# Substitutions in an antibody Fv against Clostridium PqqD

The target was coenzyme PQQ synthesis protein D (PqqD) from Clostridium.

Target sequence: MEFQNQQLVKWECNNWYIREDKLIQICTQDGGSVILNPVFSNIWVNINYEITLEELWNKVKDSVTWNQFENTIEELKLYNLIYIIDVEDEFNLIFG

Starting Fv, numbered sequentially along each chain: VH: EVQLVESGPSLVKPSQTLSLTCSVTGDSITRGYWNWIRKFPGNKLEFMGYIKYKGITYYKPSLKSRISITRDTSKNQYFLQLNSVTAEDTATYYCARDGSGDGYLGGGALYWGQGTSVTVSS VL: DIQMTQTTSSLSASLGDGITISCRASQDILGLLNWYQQKPDGTVKLLIYYASNLLSGVPSRFSGSGSGTDYSLTISNLEQEDIATYFCQQQNDDPPTFGGGTKLEIK

All structures and changes in binding described here were computed, and none was checked by experiment.

## Heavy Tyr33 to His and light Leu32 to Trp

The first variant, heavy Tyr33 to His with light Leu32 to Trp, was predicted to be affinity-reducing. Heavy Tyr33 had hydrogen-bonded to and rested against target Asn71, while light Leu32 lay against target Asn37 and Pro38. The variant could not be placed reliably on the target, and neither substitution could be blamed individually. The starting design remained the current lead.

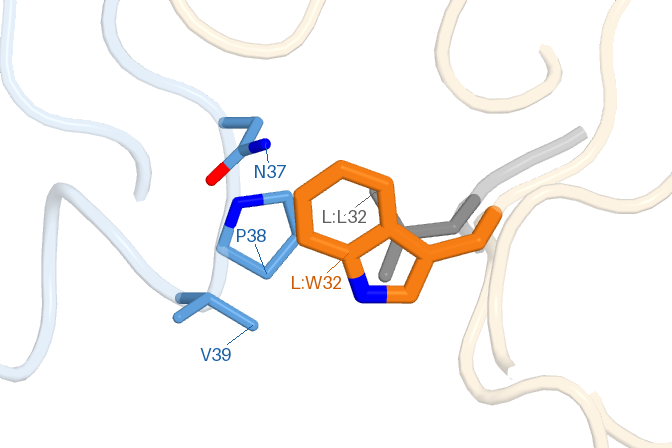
Light Leu32 to Trp, with the old side chain gray, the new one orange, and target Asn37, Pro38 and Val39 blue. Dashes in these pictures mark polar contacts in a single prediction; the discussion ignores those that don't recur across predictions.

## Heavy Tyr53 to His

Heavy Tyr53 to His was evaluated for binding, and the computed call was neutral. Tyrosine had covered target Glu74 and Leu78, whereas the smaller ring kept only Leu78. A close approach between the negative charges of heavy Asp98 and target Glu75 also disappeared, possibly offsetting the lost packing. The substitution was not kept.

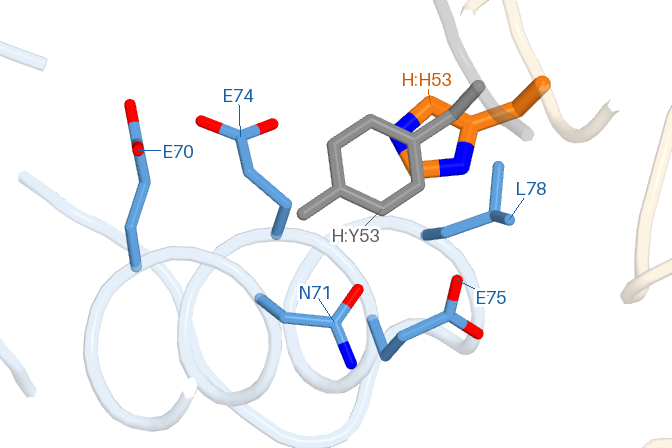
Heavy Tyr53 to His beside target Asn71, Glu74, Glu75 and Leu78.

## Light Asn53 to Arg

For light Asn53 to Arg, the predicted verdict was detrimental. Asparagine had hydrogen-bonded to target Arg19. No dependable pose emerged for the variant, which was dropped, but placing one positive charge beside another was a plausible cause.

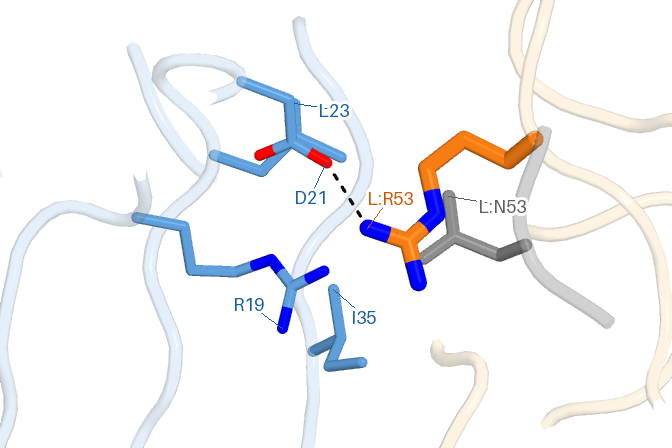
Light Asn53 to Arg near target Arg19, Asp21, Leu23 and Ile35.

## Light Leu32 to Val

Light Leu32 to Val was classified as affinity-neutral in the prediction. The shorter valine stayed against target Pro38 but gave up Asn37, suggesting that leucine's extra reach contributed little. The current lead kept leucine.

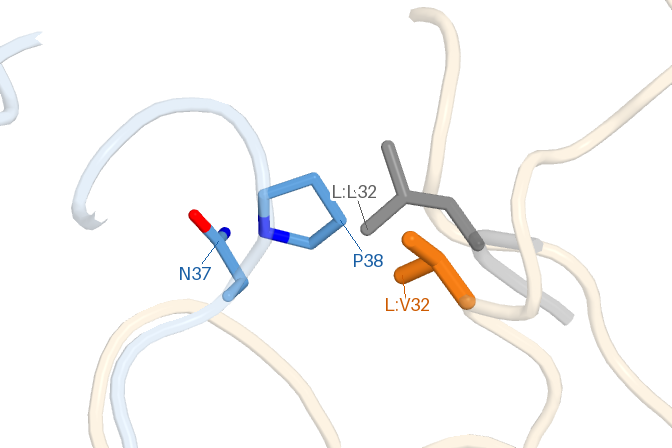
Light Leu32 to Val beside target Asn37 and Pro38.

## Heavy Leu105 to Gly

The computed call on heavy Leu105 to Gly was unfavorable. This CDR-H3 leucine had nestled among target Val34, Leu36, Phe40 and Tyr79, with a hydrogen bond between its backbone and that of target Ile35. The variant had no trustworthy pose and was discarded. Glycine could in principle keep the backbone bond, so losing hydrophobic coverage was the likelier problem, perhaps along with a floppier loop.

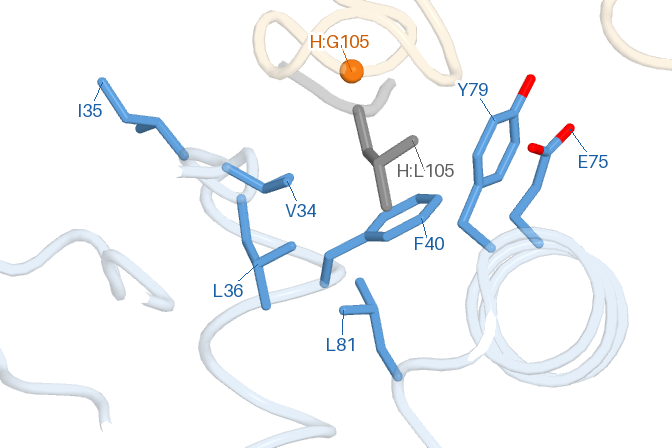
Heavy Leu105 to Gly among target Val34, Ile35, Leu36, Phe40 and Tyr79.

## Heavy Arg31 to His

Heavy Arg31 to His drew a predicted verdict of inconsequential. In CDR-H1, arginine had lain against target Leu78 and Tyr79, and histidine retained only Leu78. Heavy Asp98 again ceased to crowd target Glu75, which may have compensated. Arginine stayed.

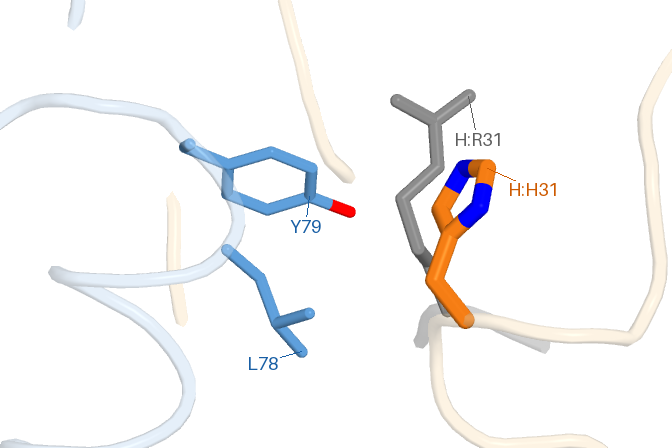
Heavy Arg31 to His beside target Leu78 and Tyr79.

## Heavy Tyr53 to His and heavy Tyr104 to Arg

Pairing heavy Tyr53 to His with heavy Tyr104 to Arg was modelled as affinity-reducing. Heavy Tyr53 had leaned on target Glu74 and Leu78, while heavy Tyr104 only grazed target Val34 and Ile35. The new contacts could not be established, and the pair was dropped. Since the histidine alone had been neutral, suspicion fell on the arginine or the combination.

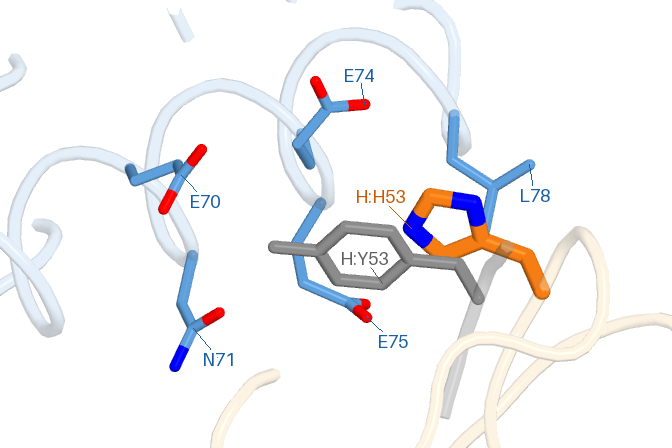
Heavy Tyr53 to His near target Glu70, Asn71, Glu74, Glu75 and Leu78.

## Heavy Gly32 to Glu and light Tyr50 to His

Heavy Gly32 to Glu and light Tyr50 to His were evaluated together, and the prediction was unfavorable. The glycine had skimmed target Glu75 and Tyr79, and the tyrosine had spanned target Leu23, Ile35, Leu36 and Asn37. Either an acid near target Glu75 or a smaller, more polar ring could have hurt, but no reliable structure was available to tell. Neither was kept.

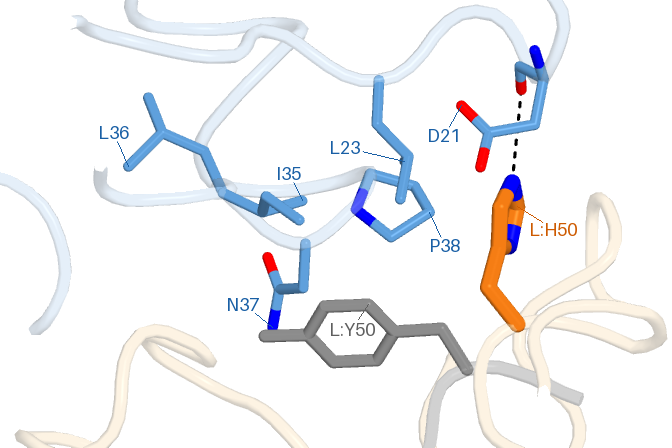
Light Tyr50 to His among target Leu23, Ile35, Leu36 and Asn37.

## Heavy Tyr33 to Thr and heavy Lys52 to Leu

For heavy Tyr33 to Thr with heavy Lys52 to Leu, the computed verdict was detrimental. Both original side chains had hydrogen-bonded to target Asn71. The variant's placement was uncertain, but threonine was probably too short to reach, and leucine had no side-chain donor. The current lead stood.

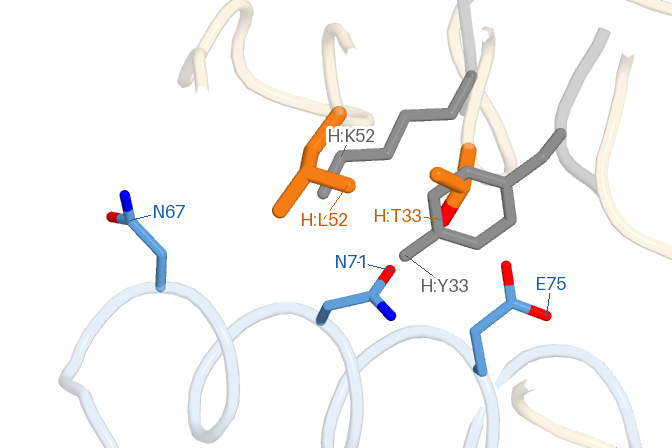
Heavy Tyr33 to Thr and heavy Lys52 to Leu near target Asn67, Asn71 and Glu75.

## Heavy Tyr33 to Trp and heavy Tyr104 to Glu

Heavy Tyr33 to Trp plus heavy Tyr104 to Glu received a predicted classification of affinity-reducing. One substitution enlarged the partner of target Asn71, and the other introduced charge near nonpolar target Val34 and Ile35. No convincing pose resulted, and both were dropped. Every replacement of heavy Tyr33 had fared poorly, though always alongside another substitution.

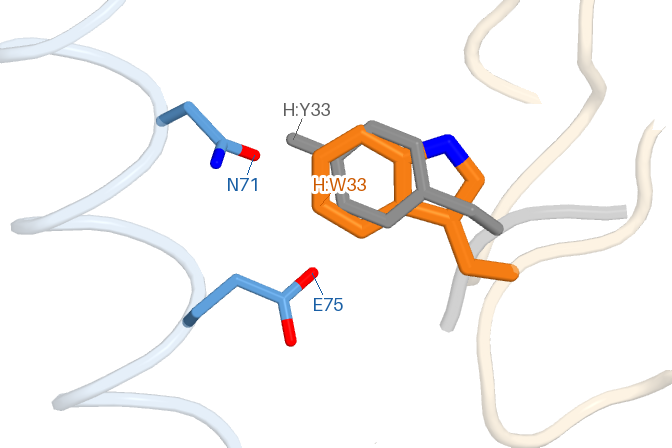
Heavy Tyr33 to Trp beside target Asn71 and Glu75.

## Light Leu30 to Ile

Light Leu30 to Ile was evaluated next, and the computed call was favorable. In CDR-L1, leucine had brushed target Pro38, and isoleucine brushed Val39 as well. Elsewhere, heavy Arg31 gained a hydrogen bond to the backbone of target Leu78, and heavy Asp98 no longer crowded target Glu75. The faint local contacts did not fully explain the gain. This variant became the current lead.

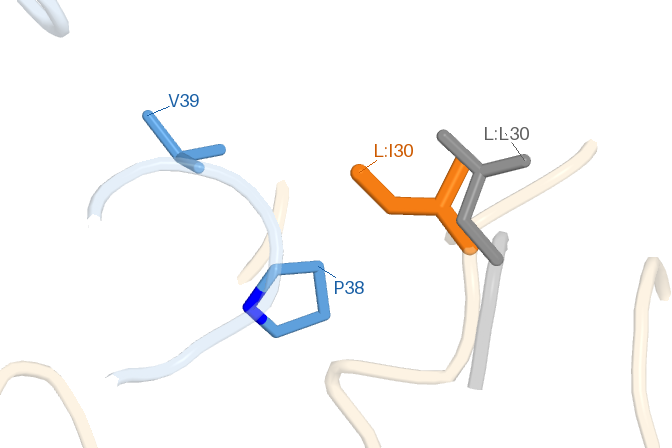
Light Leu30 to Ile beside target Pro38 and Val39.

## Light Asn53 to Leu

The predicted verdict on light Asn53 to Leu was beneficial. This CDR-L2 position traded its hydrogen bond with target Arg19 for packing against target Ile35. Taken with the arginine result, this suggested that nonpolar contact suited the site better than a polar or positive group. Leucine was carried forward.

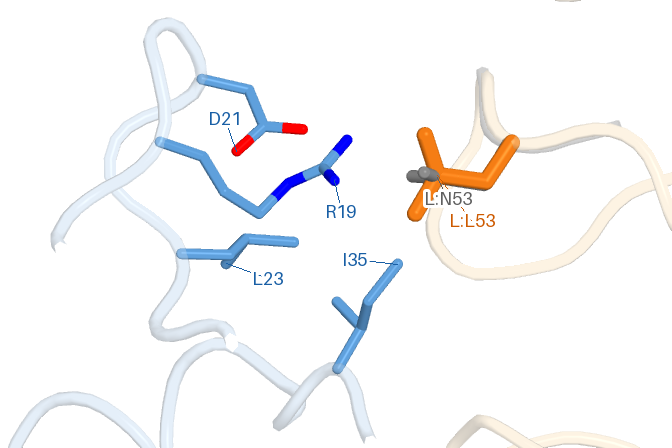
Light Asn53 to Leu near target Arg19, Asp21, Leu23 and Ile35.

## Light Tyr50 to Leu

Light Tyr50 to Leu was predicted to be affinity-reducing. In the current lead, tyrosine covered target Leu23, Ile35, Leu36 and Asn37 and also hydrogen-bonded to the backbone at Ile35 and Asn37. Leucine kept only the packing against Asn37. Heavy Tyr104 settled against target Ile35, but heavy Asp98 was again close to target Glu75. Hydrophobicity apparently could not replace the broad ring, and tyrosine stayed.

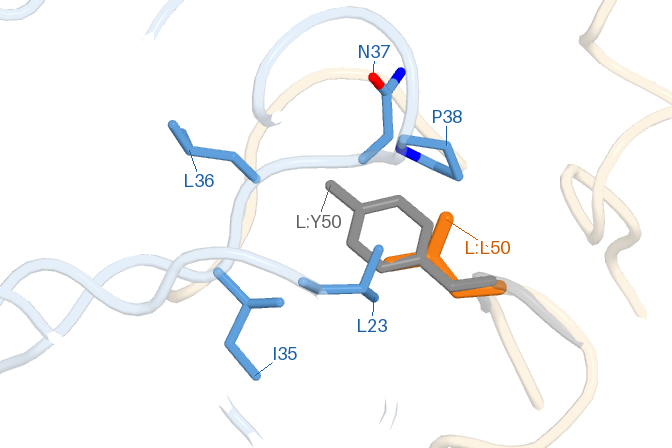
Light Tyr50 to Leu among target Leu23, Ile35, Leu36, Asn37 and Pro38.

## Light Tyr50 to His

Evaluated on its own, light Tyr50 to His drew a strongly unfavorable prediction. Histidine touched target Leu23 and Pro38 but lost the packing along Ile35 to Asn37 and both hydrogen bonds. Heavy Asp98 approached target Glu75, and heavy Ser100 bonded to target Tyr79 through its side chain instead of its backbone. A small polar ring seemed a poor match for this largely nonpolar patch, and it was rejected.

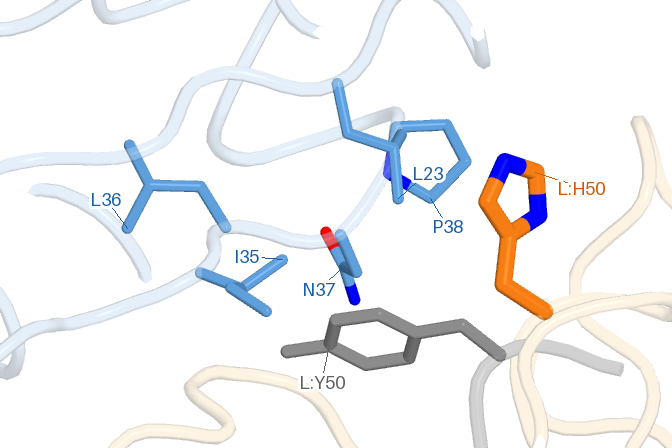
Light Tyr50 to His beside target Leu23, Ile35, Leu36, Asn37 and Pro38.

## Heavy Arg31 to Lys

For heavy Arg31 to Lys, the computed verdict was inconsequential. Lysine, also long and positive, preserved the hydrogen bond to the backbone of target Leu78 and the packing against Leu78 and Tyr79. Heavy Tyr33 gained a bond to target Glu75, while heavy Ser100 lost its backbone bond to target Tyr79, perhaps an even trade. The current lead was unchanged.

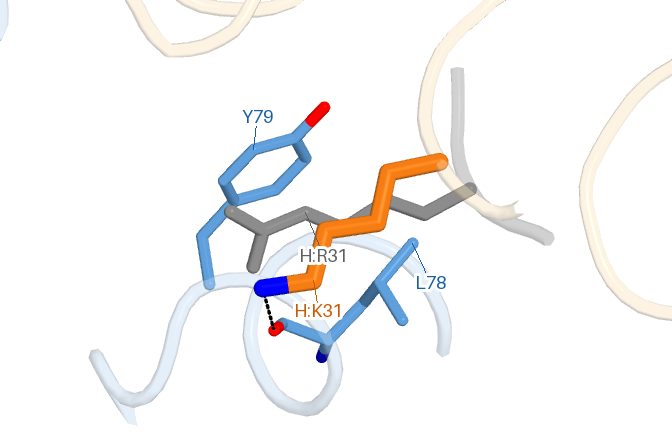
Heavy Arg31 to Lys beside target Leu78 and Tyr79.

## Heavy Gly103 to His and light Ala51 to Gly

Heavy Gly103 to His with light Ala51 to Gly was modelled as affinity-enhancing. Heavy position 103 kept its backbone-to-backbone hydrogen bond with target Ile35, and light position 51 had no lasting target contact before or after. The contacts did not explain the gain, and neither substitution was tested alone. Both entered the current lead.

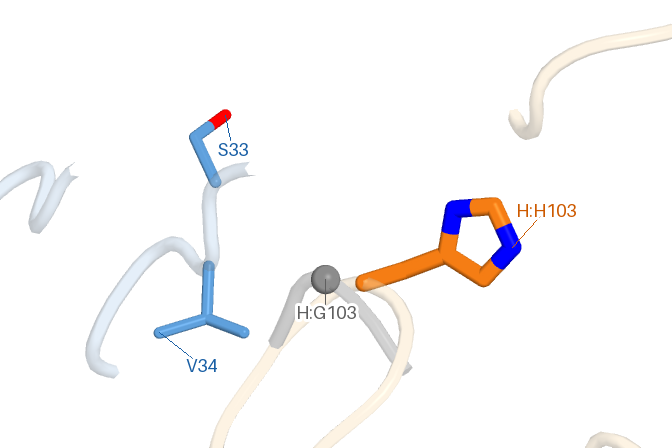
Heavy Gly103 to His near target Ser33 and Val34.

## Heavy Ser100 to Asn and light Tyr50 to Phe

Heavy Ser100 to Asn and light Tyr50 to Phe were evaluated together, and the predicted call was favorable. Asparagine kept serine's packing and backbone hydrogen bond with target Tyr79 and added a bond to target Glu75, plausibly through its longer reach. Phenylalanine lost tyrosine's hydrogen bonds but still covered target Leu23, Ile35, Leu36 and Asn37, suggesting that the ring mattered more than the hydroxyl. Credit could not be divided, and both were kept.

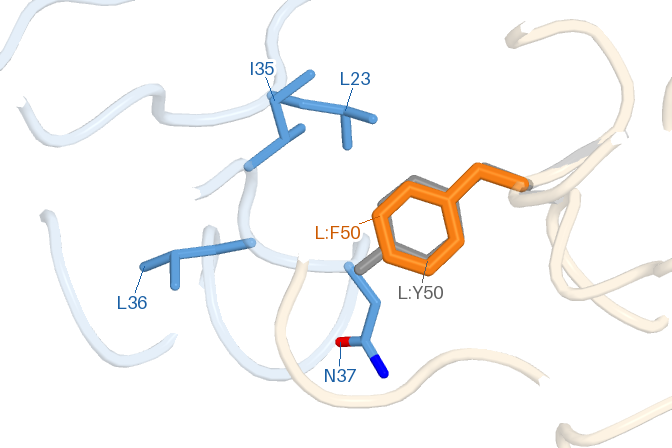
Light Tyr50 to Phe among target Leu23, Ile35, Leu36 and Asn37.

## The resulting Fv

That last variant was the best overall, predicted to bind far better than the start and with a confidently modelled interface. It carried heavy Ser100 to Asn and Gly103 to His, plus light Leu30 to Ile, Tyr50 to Phe, Ala51 to Gly and Asn53 to Leu.

Final sequence: VH: EVQLVESGPSLVKPSQTLSLTCSVTGDSITRGYWNWIRKFPGNKLEFMGYIKYKGITYYKPSLKSRISITRDTSKNQYFLQLNSVTAEDTATYYCARDGNGDHYLGGGALYWGQGTSVTVSS VL: DIQMTQTTSSLSASLGDGITISCRASQDIIGLLNWYQQKPDGTVKLLIYFGSLLLSGVPSRFSGSGSGTDYSLTISNLEQEDIATYFCQQQNDDPPTFGGGTKLEIK

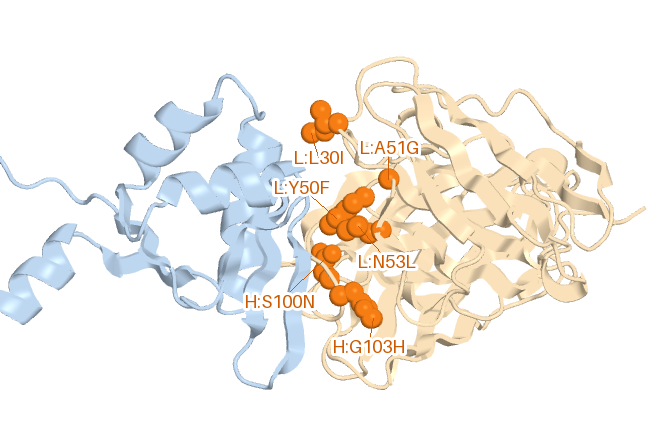
The whole final complex, with the target pale blue, the binder pale orange and side chains that differ from the start as orange spheres.

## What PqqD wanted from a binder

The predictions favored hydrophobic coverage around the target's Val34 to Leu36 strand: leucine at heavy 105, phenylalanine or tyrosine at light 50, and leucine at light 53. The backbone of heavy 103, 105 and 106 supplied hydrogen bonds to target Ile35 and Asn37. Isoleucine at light 30 and the pairing of heavy His103 with light Gly51 were also favored, for less clear reasons.

Along the target helix, the favored design offered polar partners. Heavy Tyr33, Lys52 and Tyr53 bonded to target Asn71, heavy Lys54 formed a salt bridge with target Glu74, heavy Asn100 reached target Glu75 and Tyr79, and heavy Arg97 also bonded to Tyr79. Heavy 31, heavy 53 and light 32 tolerated modest changes without predicted gain.

The predictions argued against stripping the side chain from heavy 105, putting leucine or histidine at light 50, and placing arginine at light 53 near target Arg19. On the weaker evidence of paired substitutions, they also discouraged replacing heavy Tyr33 or putting a charge at heavy 104.